Biochemist: The target is a bacterial protein of the nitrogen regulatory protein P-II family.

Target sequence: MKFSVLVAIVSEELEDKAIDIARKEGAGGVTILHGTGIGLKEKKIFFGLTYEGRESILLFVLEKKLALKVLKALNRELDLEKEEHGIAFTIPIEHLGGINKEELSKFQEEIEEEI

Starting minibinder sequence: SNSEKLSAILAILVAALAVLARSQRNGGKELGRYSIDGHKVSGPFSDEQSDELYELFQEFLKLDINDPKKIKKLEKRLKKFQKRANKEAEKLQQ

In silico complex, binder last:
């Protein structure tokens, strides 16, 4: 059985919708991070000021076929062909040495205890 | 603490992945920057840097959260990757 990490980077406004889409397709736990990004070319067009867009980064550890199923659902339902809506992709897990989706959840819990 | 190191590792890795993903969407050459929890990573990345990022991410996925030596080693490698990537991006701005 092969696993992948599905990464979805979406605006904060789409975070809940992205999670709901993934859950409907059968995804379990998710790790959520928040960040800001700047495409310098994009920001110059917008009033010549630097604007840092607030985004949510969603990490899912999923079986390979499920990861693709969720990826396709995200692309379709969030219309990710539009750059401002976000981007999603998968990274294969080369060596699954006892790791599963619950290992990533433990990592998230440890970070949250620090906050 | 190990929790602080894990948070930094994840923030830098994910910021780097965001840089890579956005750069690849725009032809692999666009200068950009991403920040998570104060950890900033700038691109674009060379093929070598992209390969190294992939390896670092795979090491993270294998990481035993109860092994402080491996956590510290990965943090050091990732911060070195971050410093190199940011330095190279600065050169491209000039």
């Amino acid at each position: 059985m092969k696993f992948s990490v599905l990464v979805a980077i979406v605006s904060e406004e789409l975070e809940d919708k992205a999670i709901d889409i993934a859950r409907k397709e059968g995804a379990g736990g998710v790790t959520i991070l928040h960040g800001t990004g700047i495409g310098l070319k994009e920001k110059k067009i917008f009033f010549g000021l630097t604007y840092e867009g607030r985004e949510s980064i969603l990490l899912f550890v999923l079986e390979k076929k499920l990861a693709l199923k969720v990826l396709k659902a995200l692309n379709r339902e969030l219309d990710l062909e539009k750059e401002e809506h976000g981007i999603a992709f998968t990274i294969p897990i080369e060596h699954l040495g006892g790791i599963n989706k619950e290992e990533l959840s433990k990592f998230q819990e440890e970070i949250e205890e620090e906050i | 603490s190990n929790s602080e190191k894990l948070s930094a590792i994840l923030a830098i890795l994910v910021a780097a992945l965001a840089v890579l993903a956005r750069s690849q969407r725009n032809g692999g050459k666009e200068l950009g920057r991403y920040s998570i929890d104060g950890h900033k990573v700038s691109g674009p990345f060379s093929d070598e840097q992209s390969d190294e990022l992939y390896e670092l991410f795979q090491e993270f996925l294998k990481l035993d959260i109860n092994d402080p030596k491996k956590i510290k080693k990965l943090e050091k490698r990732l911060k070195k990757f971050q410093k190199r990537a940011n330095k190279e991006a600065e050169k491209l701005q000039q």

Structural biologist: All the structures and binding changes here are computed predictions, not measurements.

Biochemist: Is binding to the target enhanced by the binder's L10V variant?

Structural biologist: No, it's predicted to diminish relative to the starting design, which remains the incumbent, our best so far. L10, in the binder's first helix, rests against target L33 and F107. The shorter valine loses F107 and only grazes L33, while binder Y34 loses contact with target G35 and I57. Leucine's extra reach probably matters on this hydrophobic patch.

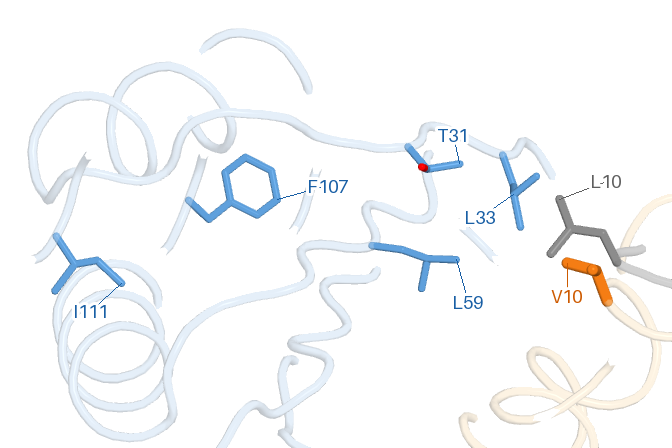
L10V, with the old side chain gray, the new one orange, and target residues including L33 and F107 blue. Only one of the repeated predictions is pictured each time, with dashes for its possible hydrogen bonds; the text goes by what most predictions agree on, which may be fewer bonds.

Biochemist: Quick sanity check on A18D: gain, loss, or wash?

Structural biologist: A predicted loss. A18, also in the first helix, just brushes target I9. Aspartate presses against that hydrophobic residue and brings a negative charge near target E55, so repulsion is a plausible cost. Binder Y34 also loses its hydrogen bond to E55 and its packing with target G35 and T36.

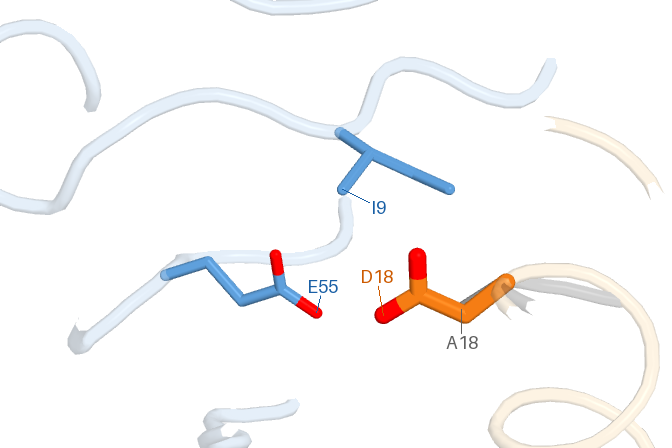
A18D beside target I9 and E55.

Biochemist: Is binding lost with R33Q?

Structural biologist: No, predicted binding is preserved, and the incumbent stays. R33 lies in the binder's first strand and forms a backbone-to-backbone hydrogen bond with target I38. Glutamine keeps that bond, which suggests arginine's charge contributes little here.

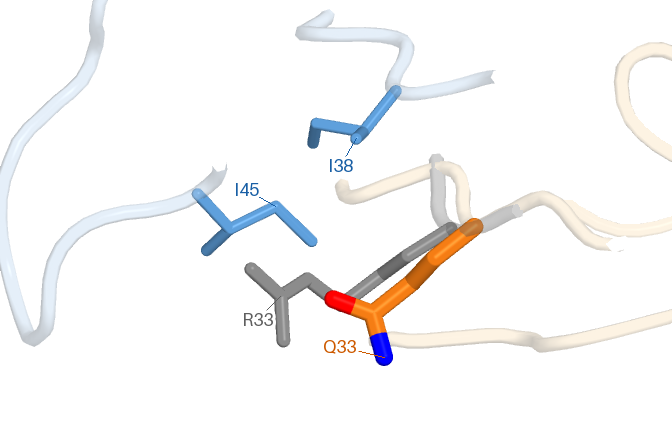
R33Q with target I38 and I45.

Biochemist: Help me understand the effect of L61E on how well the binder recognises the target.

Structural biologist: Recognition is predicted to suffer. L61, in the second helix, nestles against target V5 and I93. Glutamate keeps I93, reaches target H95 and hydrogen-bonds to the backbone of target E94, but gives up V5. Other contacts shift too, with binder R22 moving its salt bridge from target E55 to E83. The new polar contacts apparently don't make up for leucine's hydrophobic fit.

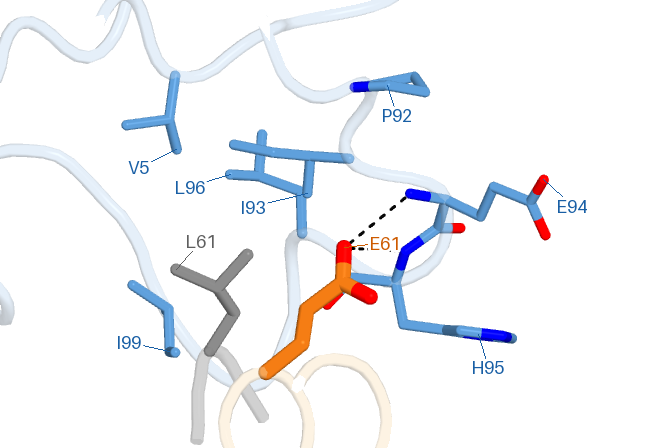
L61E among target V5, I93, E94 and H95.

Biochemist: Does L31K enhance binding?

Structural biologist: No, predicted binding is greatly diminished. L31 sits in a binder loop, against target L40. The lysine candidate has no reliably predicted bound arrangement, so I can't describe its contacts. Putting a charge into a leucine-to-leucine contact may be the problem.

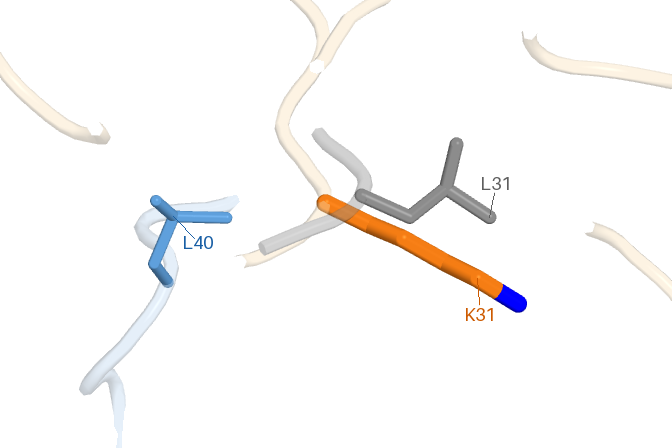
L31K with target L40.

Biochemist: And K62S: gain, loss, or wash?

Structural biologist: A large predicted gain, and this candidate becomes the incumbent. K62, in the second helix, only skims target H95, whereas serine settles against it. Elsewhere, binder A21 loses contact with target I87. A small, uncharged side chain may let this end of the helix sit more comfortably, though these modest contact differences don't fully explain so large an effect.

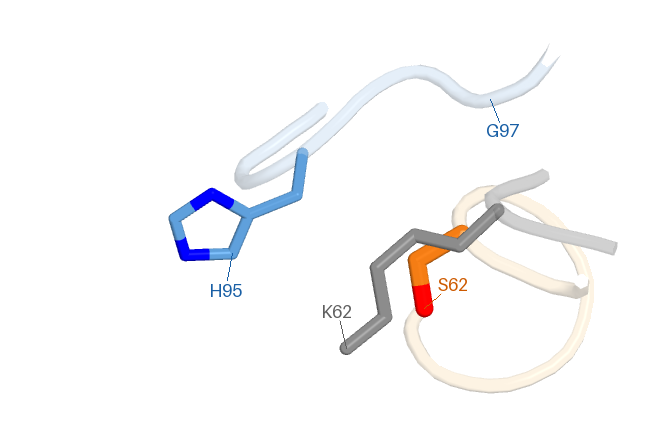
K62S near target H95 and G97.

Biochemist: With K62S carried forward, is binding lost with Y34F?

Structural biologist: Yes, modelled binding declines. Y34, in the first strand, lies across target G35, T36, G37, E55 and I57, and hydrogen-bonds to E55. Phenylalanine keeps that packing and adds target I9, but lacks the hydroxyl for the bond, which is the likeliest cost. A backbone hydrogen bond between binder L61 and target G97 also disappears.

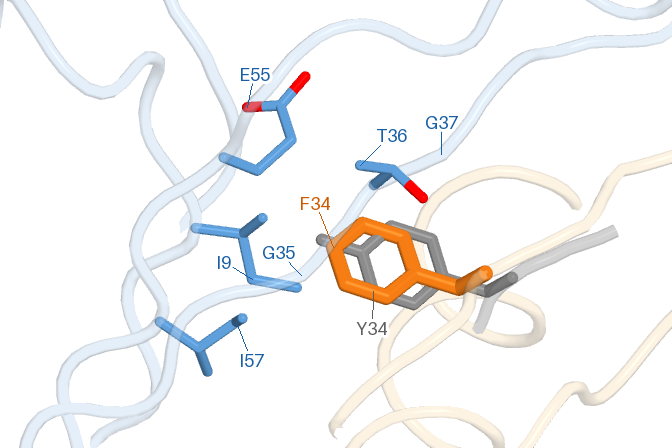
Y34F with target I9, G35, T36, G37, E55 and I57.

Biochemist: I wonder how L61I affects recognition of the target.

Structural biologist: Recognition suffers in the prediction. Isoleucine still contacts target V5 and I93, but the backbone hydrogen bond to target G97 is gone. It branches closer to the backbone than leucine, which may disturb the fit at the end of this helix. With glutamate also falling short, the position seems to favor leucine's shape as well as its hydrophobicity.

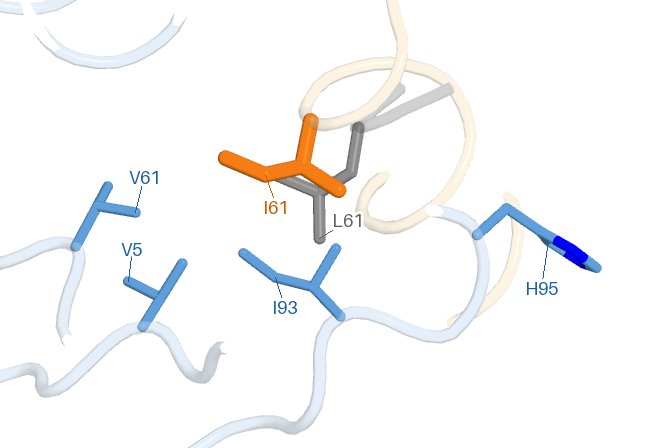
L61I beside target V5, V61, I93 and H95.

Biochemist: Is binding enhanced by the R33F variant?

Structural biologist: No, it's expected to diminish. The strand keeps its backbone bond to target I38, and phenylalanine adds packing against target I38 and E52. Those contacts don't explain the decline. Glutamine is tolerated here and the aromatic ring is less so, despite touching more of the target.

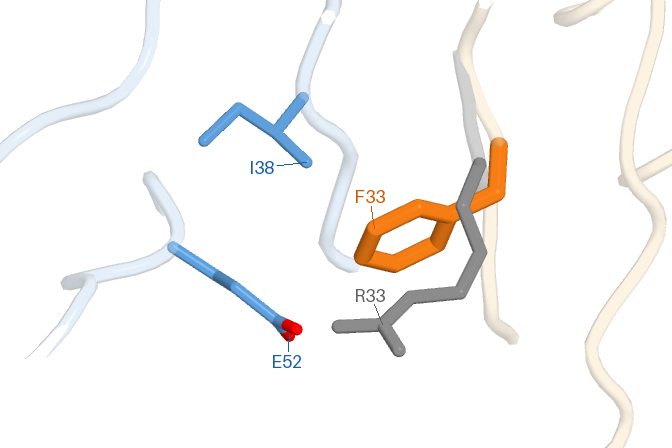
R33F with target I38 and E52.

Biochemist: Quick check on Q58M: gain, loss, or wash?

Structural biologist: A large predicted loss. Q58, in the second helix, leans on target E94 and hydrogen-bonds to the backbone of target P92 and E94. Methionine is similar in size but has no amide to make those bonds. That is a likely cause, although this candidate's placement on the target is too uncertain to read contacts from.

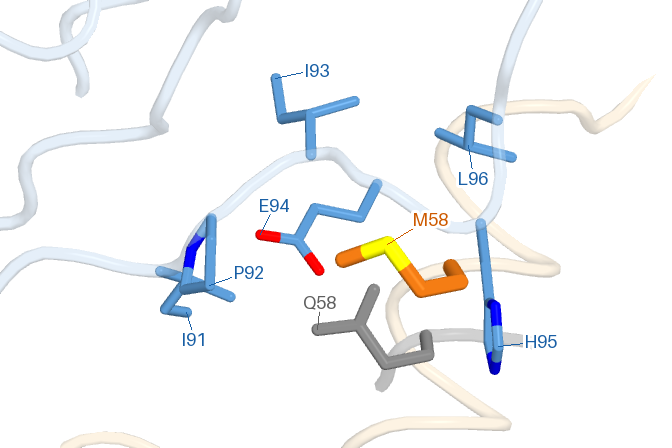
Q58M with the target stretch from I91 to L96.

Biochemist: Is binding lost with R25E?

Structural biologist: Yes, predicted binding declines sharply. From the first helix, R25 hydrogen-bonds to the backbone of target L80, E81 and G86 and lies against target E83 and I87. No dependable complex emerges with glutamate. It is shorter, cannot donate hydrogen bonds to backbone carbonyls, and would bring negative charge toward target E81 and E83, all of which could contribute.

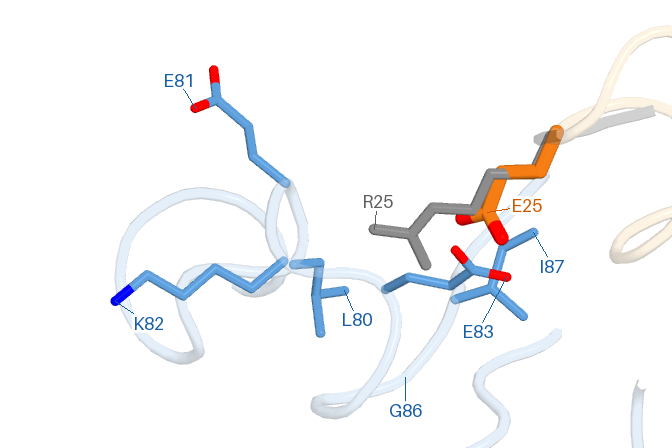
R25E with target L80, E81, E83, G86 and I87.

Biochemist: What does E30R do to the binder's recognition of the target?

Structural biologist: Predicted recognition looks essentially the same, so the incumbent keeps E30. That loop residue sits near the similarly charged target E83. Arginine removes this pairing but makes only glancing contact with target G39 and L40. Binder L61 also loses its backbone bond to target G97. The effects may cancel, or each may simply be small.

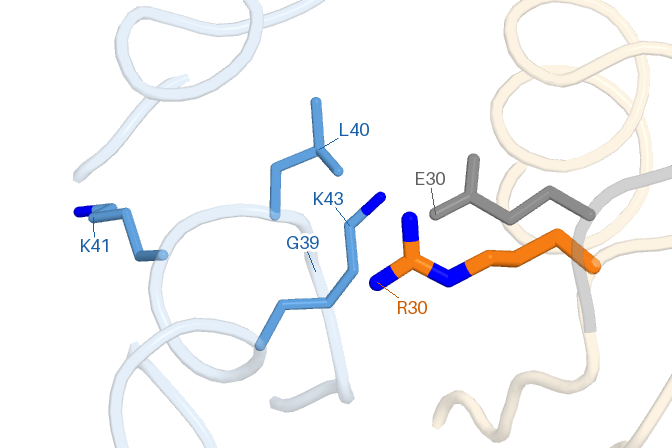
E30R near target G39, L40, K41 and K43.

Biochemist: Does the Y34H variant enhance binding?

Structural biologist: No, computed binding is greatly diminished. Histidine retains the hydrogen bond to target E55, but of tyrosine's broad packing only target G37 remains. Phenylalanine keeps the packing without the bond and loses less. I infer that both features matter, with the large ring's coverage of the target's strands mattering more.

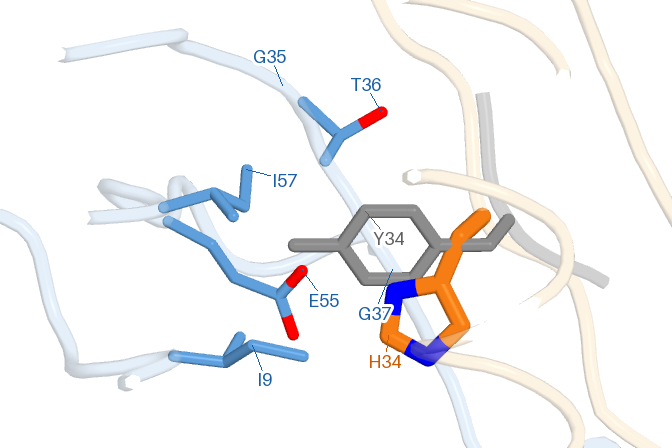
Y34H with target G35, T36, G37, E55 and I57.

Biochemist: Gain, loss, or wash for V14L?

Structural biologist: A large loss in predicted binding. V14, in the first helix, fits against target L33 and I57. Leucine keeps L33 but trades I57 for target L59. Both side chains are hydrophobic, so shape is the probable issue: the longer one may not fit where the helix meets the target's sheet.

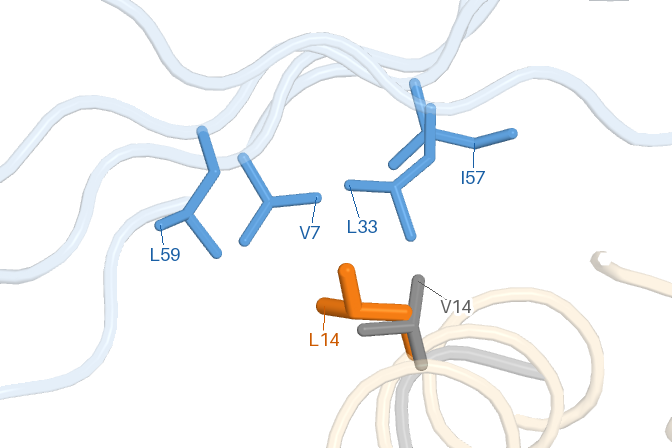
V14L among target V7, L33, I57 and L59.

Biochemist: Is binding lost with G32Y?

Structural biologist: No, it's predicted to improve, making K62S+G32Y the incumbent. G32, in the first strand, only lightly contacts target I38, G39 and L40. Tyrosine packs against target G37 and I38. Binder L31 also gains contact with target K41, binder R33 with target L40, and binder A21 with target I87. The ring plausibly covers surface that glycine leaves open and helps seat the neighbouring residues.

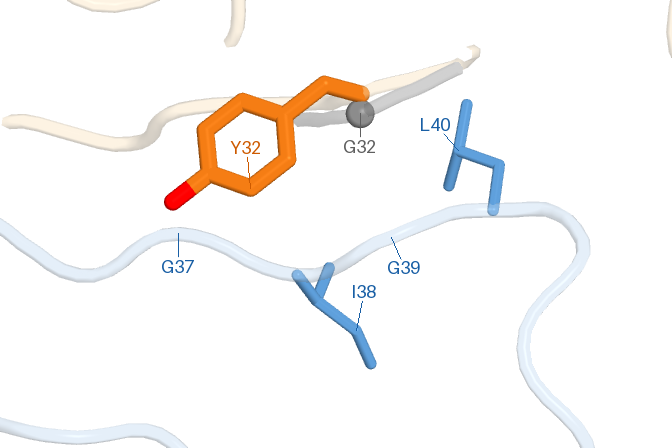
G32Y alongside target G37, I38, G39 and L40.

Biochemist: On that background, I wonder how A18F affects recognition.

Structural biologist: Recognition is predicted to suffer badly. Where alanine just reaches target I9, phenylalanine presses on target I9 and I87, and other first-helix residues gain contacts with target L59 and F89. However, binder R25 loses its hydrogen bond and packing with target E83, and binder R33 loses packing with target I38. The bulk may push the helix out of position. Since aspartate also does worse, this spot seems to need a small residue.

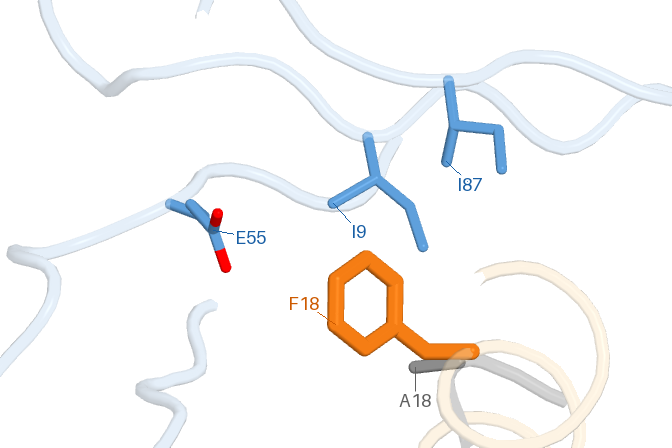
A18F with target I9, E55 and I87.

Biochemist: Is binding enhanced by I65P?

Structural biologist: No, it's essentially unaltered in the prediction, and the incumbent stays. I65, in the loop after the second helix, contacts target I99. Proline keeps that contact and adds target G98. The loop apparently accommodates the rigid ring without benefiting from it.

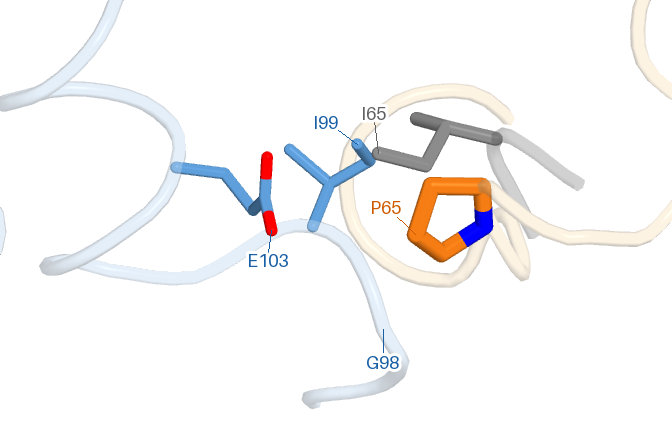
I65P near target G98, I99 and E103.

Biochemist: Which design comes out best overall?

Structural biologist: K62S+G32Y, which is predicted to bind far better than the starting design and has a confidently modelled interface.

Its sequence is: SNSEKLSAILAILVAALAVLARSQRNGGKELYRYSIDGHKVSGPFSDEQSDELYELFQEFLSLDINDPKKIKKLEKRLKKFQKRANKEAEKLQQ

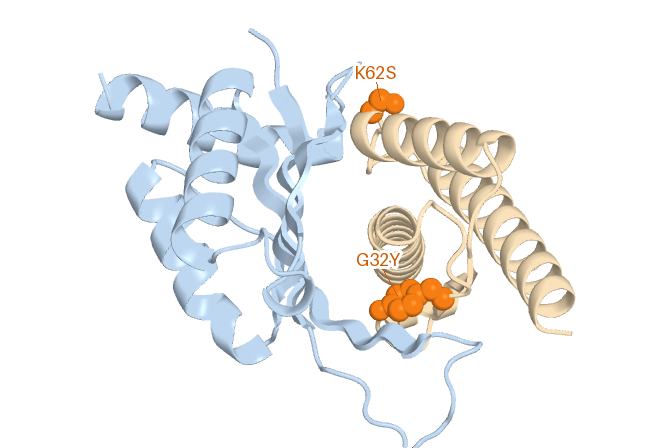
The whole final complex, with the target pale blue, the binder pale orange, and the changed binder side chains Y32 and S62 as orange spheres.

Biochemist: So what does this target want from a binder?

Structural biologist: The predictions favor a closely fitted hydrophobic face against the target's strands: binder L10 on target L33, binder V14 on target I57, and binder L61 on target V5 and I93, with a small alanine at binder position 18. Binder L17, A21, Y54 and F57 extend that face, though no candidate tests them.

They also favor a binder strand paired with the backbone of target T36 and I38. On the binder, tyrosine at 32 adds packing, tyrosine at 34 supplies both a broad ring and a hydrogen bond to target E55, and the nearby L31 covers target L40. Binder R25 and Q58 appear to act as polar anchors on the target's backbone, and serine is preferred to lysine at binder position 62, beside target H95. Binder positions 30 and 65 tolerate the changes tried, while 33 accepts glutamine but fares worse with phenylalanine.

The predictions argue against putting charge at binder positions 18, 31 or 61, removing the hydrogen-bond donors at 25, 34 or 58, shortening 10, or enlarging 14 or 18. Even swaps among leucine, isoleucine and valine can cost predicted binding, so each side chain on this face needs a matching shape as well as suitable chemistry.